The site on the bacterial UPF0102 protein Deba_3162 posed a mixed chemical problem: a strand offering backbone hydrogen bonds lay beside a helix bearing small, nonpolar and charged side chains. All structures and outcomes below were inferred from computed predictions, not measured.

Target sequence: MPRPRLGEEAEALARGRLEALGMRVVGANVRTTAGELDLIAWDGDVLVFVEVKGRSGAACGLPEEAVDARKRRRLAQAAQAYLAGAPGPPVCRFDVVAVDLAAGGARVRHLPDAFRPGD

Starting minibinder, 67 residues: MPRRYRVRSFLAASRPGVVVLIVTQLNSDDPNEPWAYLVRDRLEPLPDQEIDNDRDLERFLRRVLRR

Folding the sequences together gives this model.
Amino acid sequence: MPRPRLGEEAEALARGRLEALGMRVVGANVRTTAGELDLIAWDGDVLVFVEVKGRSGAACGLPEEAVDARKRRRLAQAAQAYLAGAPGPPVCRFDVVAVDLAAGGARVRHLPDAFRPGD
Amino acid sequence: MPRRYRVRSFLAASRPGVVVLIVTQLNSDDPNEPWAYLVRDRLEPLPDQEIDNDRDLERFLRRVLRR
Repeated sequence: MPRPRLGEEAEALARGRLEALGMRVVGANVRTTAGELDLIAWDGDVLVFVEVKGRSGAACGLPEEAVDARKRRRLAQAAQAYLAGAPGPPVCRFDVVAVDLAAGGARVRHLPDAFRPGD
Repeated sequence: MPRRYRVRSFLAASRPGVVVLIVTQLNSDDPNEPWAYLVRDRLEPLPDQEIDNDRDLERFLRRVLRR
């Protein structure tokens, strides 16, 4: 069953936002043994794992909901799996990009350092 | 004071023929919430540019997004 275009559009918009901020996107929809990572990007020497949250309709304009503790743990495990082949993992960070799709365009908010694993 | 904007654009690397526009209001109290648009059927980014008012932004967007 094909997934709706909302997720693909939100991810493309989020990628553009990160690039406008000067980040270098190196991965998209990366599958690991512990789960999927939406976007992976360098912000200078910091490797950033970015969760994309797309919203449309009545949800647009509402405050961004926090990533819950279970989701944080799954994302941290996926990030660890992604880094497993690296001989000295870089400093890492987890960000959220919230994409509110609305008539006439999308609002794209970047929430750096949105959570830390284990917090 | 008229609102001023910066337009930047980037290829959507995973989606051939799509460009993402990022429109940031330069004289905003909240510059962290730019508007973004998908431009289909475009192989190259648009030049970076500044737009000096709302009317010119609307005209620019109508031209670029009309597909």

At the start, the binder's third strand paired with target Ala106 and Val108, while its first two strands faced the target helix from Leu13 to Ala20. Each candidate carried one replacement in the incumbent, the best binder so far.

## Candidate 1: Trp35→Gln

The Trp35→Gln variant was predicted to bind less tightly than the incumbent. On the binder's third strand, Trp35 had lain against target Gly105, Ala106 and Arg107. The variant could not be placed reliably, but a smaller, polar side chain probably covered that stretch less well.

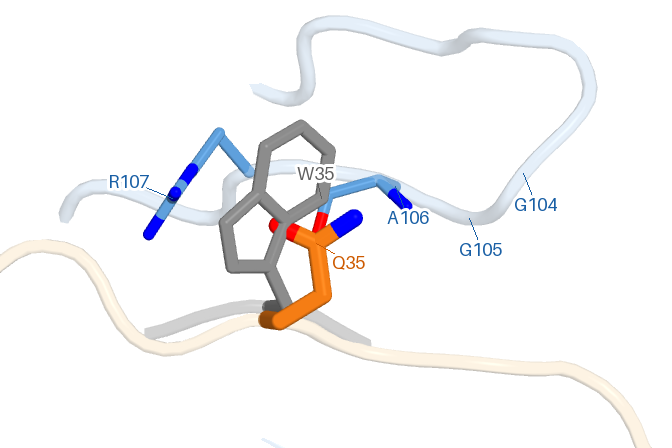
Trp35→Gln, with the old side chain gray, the new one orange, and target Gly104, Gly105, Ala106 and Arg107 blue. The close-ups each come from a single predicted structure, whose polar contacts are dashed; the description keeps to bonds found in a majority of the models.

## Candidate 2: Ile22→Glu

Following Ile22→Glu, the binder was expected to hold the target far less tightly. Ile22, on the binder's second strand, had covered target Gly16 and Ala20. No dependable binding arrangement emerged, plausibly because burying a carboxylate against residues that cannot offset its charge is costly.

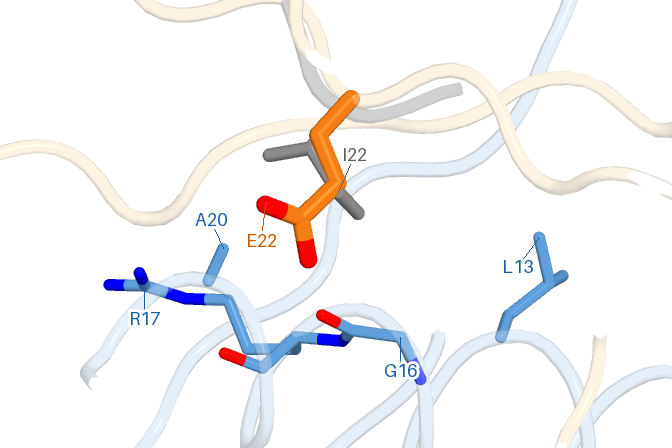
Ile22→Glu laid onto the earlier pose, with target Leu13, Gly16, Arg17 and Ala20.

## Candidate 3: Arg8→Tyr

For Arg8→Tyr, the prediction was a large setback. Arg8, on the binder's first strand, had hydrogen-bonded to the backbone of target Ala20. The variant's placement was uncertain; a rigid ring may have fitted poorly where a flexible chain had lain.

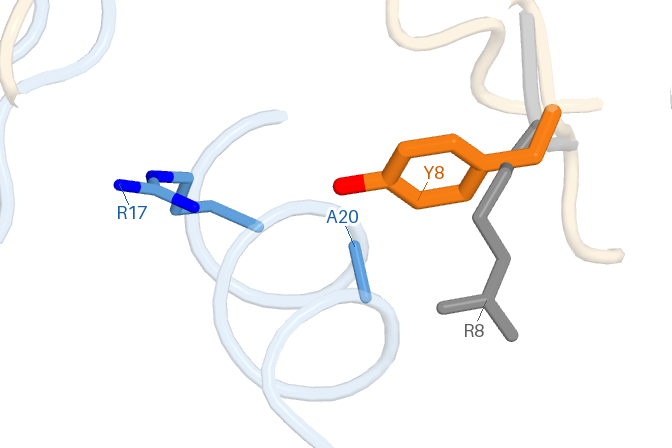
Arg8→Tyr laid onto the earlier pose, with target Arg17 and Ala20.

## Candidate 4: Arg8→Gln

The Arg8→Gln variant was modelled as binding more tightly and became the incumbent. Glutamine rested against target Ala20 without the old hydrogen bond, and binder Ile22 gained contact with target Arg17. A shorter, neutral, still flexible side chain may have let the sheet settle better against the helix.

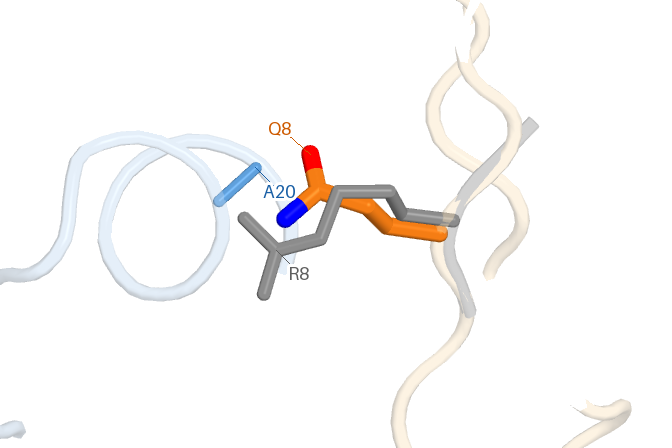
Arg8→Gln beside target Ala20.

## Candidate 5: Val20→Trp

After Val20→Trp, predicted binding was far weaker. The valine, on the binder's second strand, had nestled against target Ala12, Leu13 and Gly16. The variant had no reliable position on the target, suggesting that an indole was too bulky for this close approach.

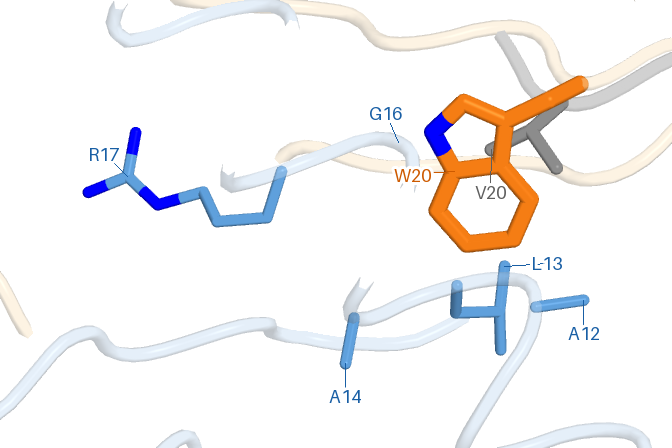
Val20→Trp laid onto the earlier pose, with target Ala12, Leu13, Ala14, Gly16 and Arg17.

## Candidate 6: Trp35→Gln

Trp35→Gln, now in the binder carrying Gln8, was a predicted setback. Where tryptophan had spanned target Gly105, Ala106 and Arg107, glutamine reached only Arg107. This supported the idea that it covered too little of the target strand.

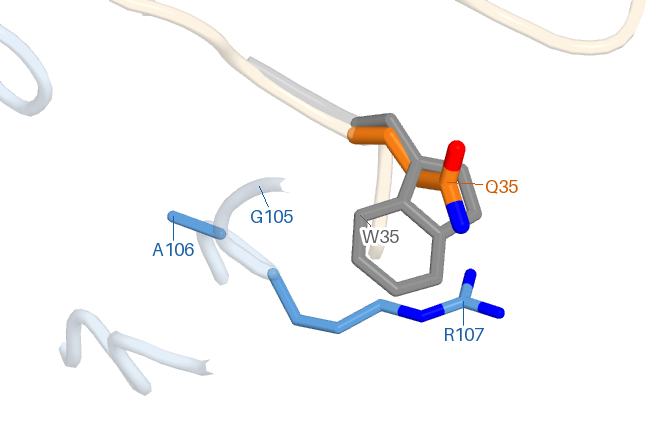
Trp35→Gln beside target Gly105, Ala106 and Arg107.

## Candidate 7: Phe10→Asp

The complex with the Phe10→Asp variant was computed to be much weaker than the incumbent's. From the binder's first strand, the ring had covered target Gly16, Glu19 and Ala20. No trustworthy arrangement was found; aspartate probably gave up nonpolar contact while bringing a like charge near target Glu19.

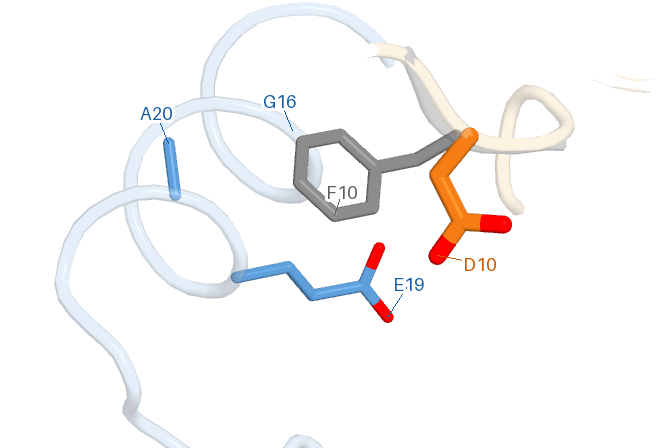
Phe10→Asp laid onto the earlier pose, with target Gly16, Glu19 and Ala20.

## Candidate 8: Ile22→Gln

With Ile22→Gln, expected affinity fell sharply. The isoleucine had touched target Gly16, Arg17 and Ala20, whereas the variant's contacts remained unresolved. Since a neutral amide also fared badly, charge alone seemed not to explain the earlier glutamate result; losing the branched, nonpolar side chain likely mattered in both.

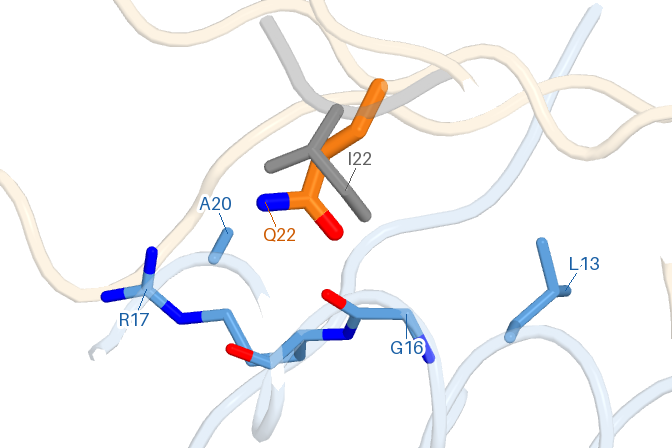
Ile22→Gln beside target Leu13, Gly16, Arg17 and Ala20.

## Candidate 9: Ser14→Asp

Ser14→Asp was a predicted improvement and joined Gln8 in the incumbent. Neither side chain at this binder loop position made lasting contact with the target, although neighbouring binder Ala13 now touched target Arg15. A shifted loop or longer-range attraction to that arginine was possible, but the contacts did not establish a cause.

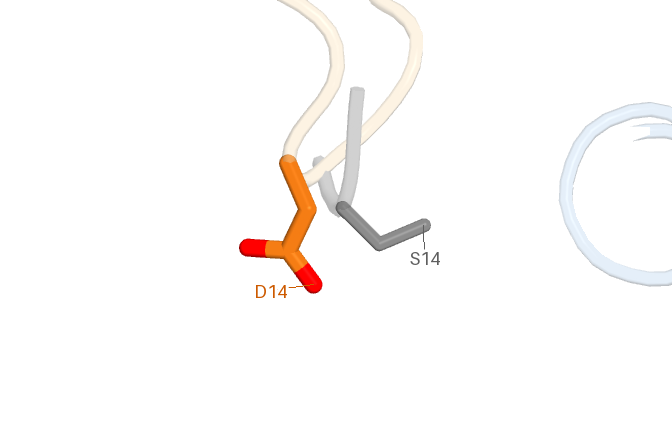
Ser14→Asp, with no target residue near enough to draw.

## Candidate 10: Pro34→Ala

The Pro34→Ala variant was predicted to bind more tightly and became the incumbent. Like proline, alanine at this third-strand position touched target Arg17 and made a backbone hydrogen bond with target Val108.

The changes lay nearby. The backbone of binder Pro31 gained a hydrogen bond to target Arg17, and binder Asn32 came against target His110, bonding backbone to backbone. Binder Glu33 lost its backbone hydrogen bond to target Arg107, along with its packing and salt bridge with target Arg109. Removing proline's constraining ring may have let the preceding loop extend the strand pairing.

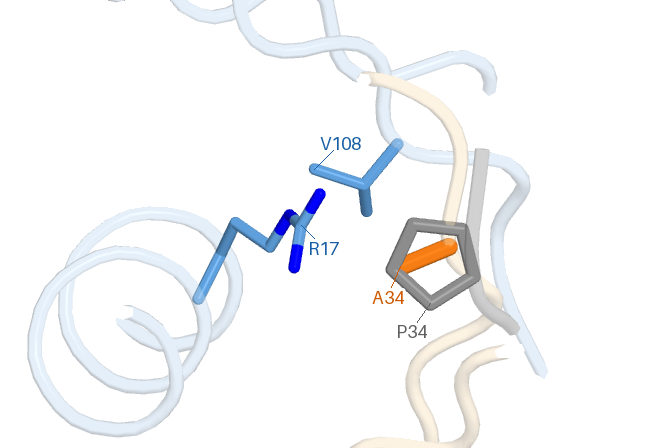
Pro34→Ala beside target Arg17 and Val108.

## Candidate 11: Leu43→Val

Following Leu43→Val, the binder was expected to bind about as tightly as the incumbent, which stayed. Neither residue at this loop position engaged the target consistently, so the shorter side chain presumably mattered little to the interface.

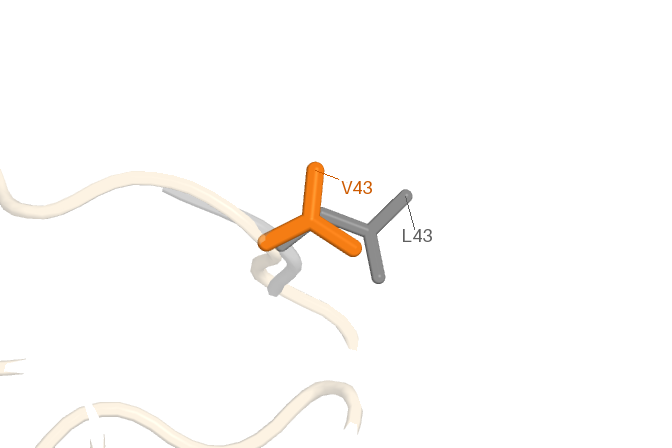
Leu43→Val, with no target residue near enough to draw.

## Candidate 12: Trp35→Met

Trp35→Met was computed to be roughly neutral and was not kept. In this incumbent, tryptophan touched only target Arg107; methionine touched both that residue and target Ala106. Set beside the glutamine results in earlier incumbents, this suggested that nonpolar character mattered more than an aromatic ring.

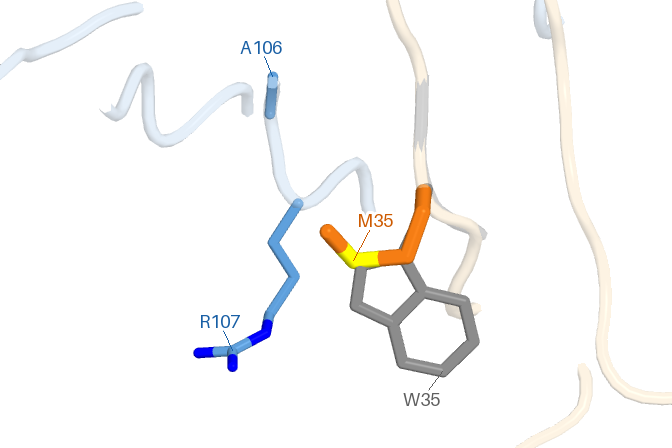
Trp35→Met beside target Ala106 and Arg107.

## Candidate 13: Ala34→Trp

The Ala34→Trp variant was modelled as binding far less tightly and could not be positioned with confidence. The alanine had sat against target Arg17 while its backbone paired with target Val108. There was probably too little room between helix and strand for an indole.

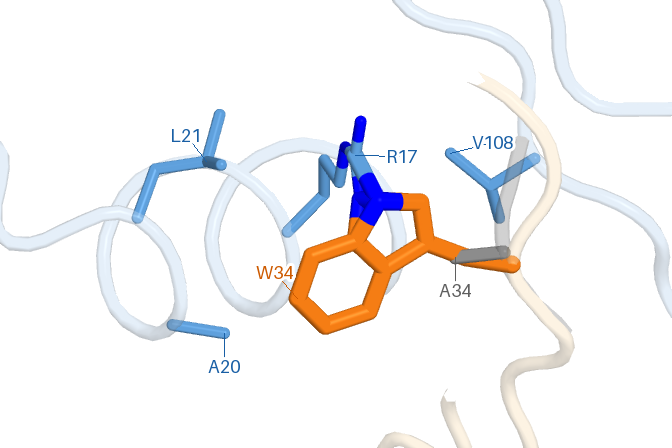
Ala34→Trp beside target Arg17, Ala20, Leu21 and Val108.

## Candidate 14: Ile22→Tyr

After Ile22→Tyr, predicted affinity was much lower. Tyrosine kept contact with target Gly16 and Arg17 and hydrogen-bonded to the backbone of target Leu13, but no longer touched target Ala20. Binder Phe10 lost contact with target Gly16, and binder Pro31 and Asn32 lost their backbone hydrogen bonds to target Arg17. The larger ring apparently disturbed more than its new bond repaid.

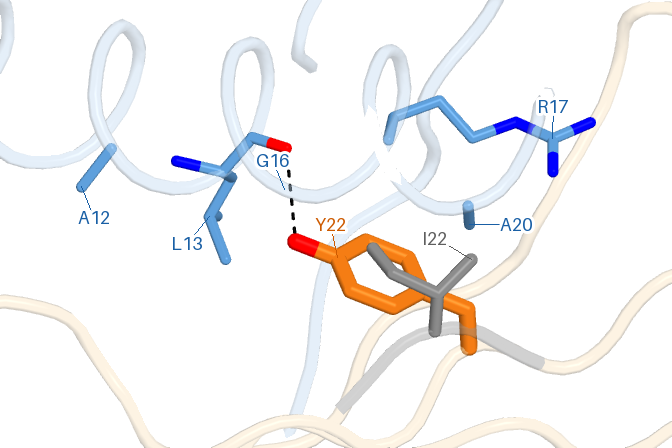
Ile22→Tyr beside target Ala12, Leu13, Gly16, Arg17 and Ala20.

## Candidate 15: Ala36→Asn

For Ala36→Asn, the computed result was a large setback. On the binder's third strand, alanine had touched target Leu13 and paired backbones with target Ala106. The variant's placement was unreliable; a larger, polar group may have crowded the leucine and strained the pairing.

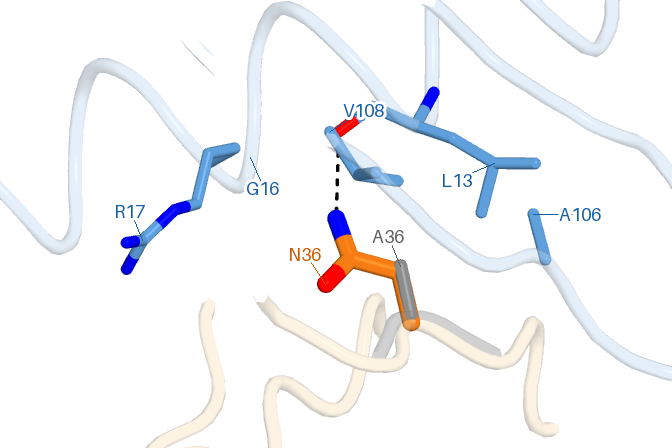
Ala36→Asn beside target Leu13, Gly16, Arg17, Ala106 and Val108.

## Candidate 16: Ala34→Gln

The Ala34→Gln complex was predicted to be far weaker than the incumbent's. Glutamine retained alanine's contacts with target Arg17 and Val108 and added a hydrogen bond to that arginine. However, the backbones of binder Pro31 and Asn32 lost theirs to the same residue, suggesting that the longer side chain displaced a more useful arrangement.

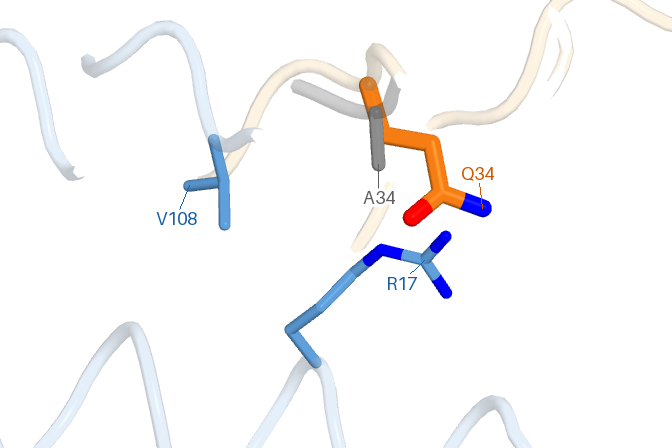
Ala34→Gln beside target Arg17 and Val108.

## Candidate 17: Tyr37→Asn

Following Tyr37→Asn, expected binding was about unchanged, and the incumbent stayed. The third-strand tyrosine had lain over target Gly104 and Gly105, while asparagine met only Gly105. Binder Trp35 also shifted its contact from target Arg107 to Gly105. The tyrosine ring therefore seemed dispensable.

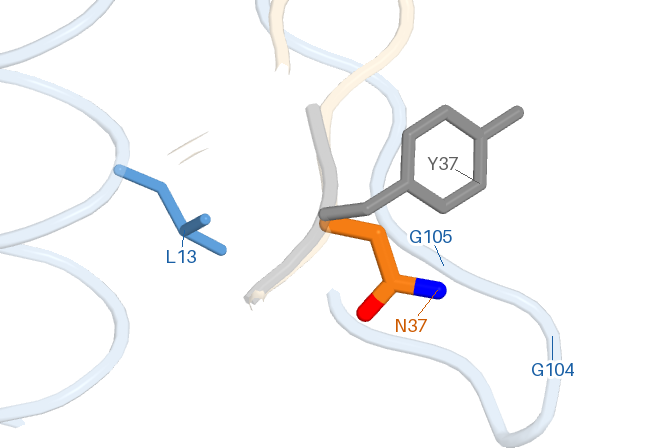
Tyr37→Asn beside target Leu13, Gly104 and Gly105.

## The final design and what the predictions favoured

The best design was candidate 10, carrying Arg8→Gln/Ser14→Asp/Pro34→Ala. It was predicted to bind far better than the start, with a confidently modelled interface.

Final sequence: MPRRYRVQSFLAADRPGVVVLIVTQLNSDDPNEAWAYLVRDRLEPLPDQEIDNDRDLERFLRRVLRR

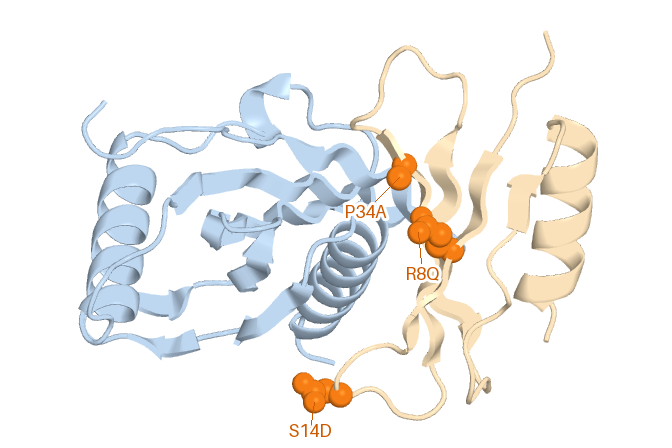
The final complex, with the target pale blue, the binder pale orange and side chains that differ from the start as orange spheres.

Along the target strand, the predictions favoured small side chains at binder positions 34 and 36, whose backbones paired with target Val108 and Ala106. Alanine suited both, and at 34 it came with added loop hydrogen bonds to target Arg17 and His110. Binder position 35 did best with a sizeable nonpolar residue, tryptophan or methionine, while 37 and 43 each tolerated the one smaller residue tried.

Against the target helix, the predictions favoured binder Phe10, Val20 and Ile22 as a close-fitting nonpolar cover around target Gly16, with glutamine at binder position 8 and aspartate at 14 in the loop. They argued against polar or charged replacements in that cover, large rings at binder positions 8, 20, 22 and 34, and amides in place of the two alanines. A new side-chain hydrogen bond was no bargain when it came with the loss of the loop's backbone bonds to target Arg17.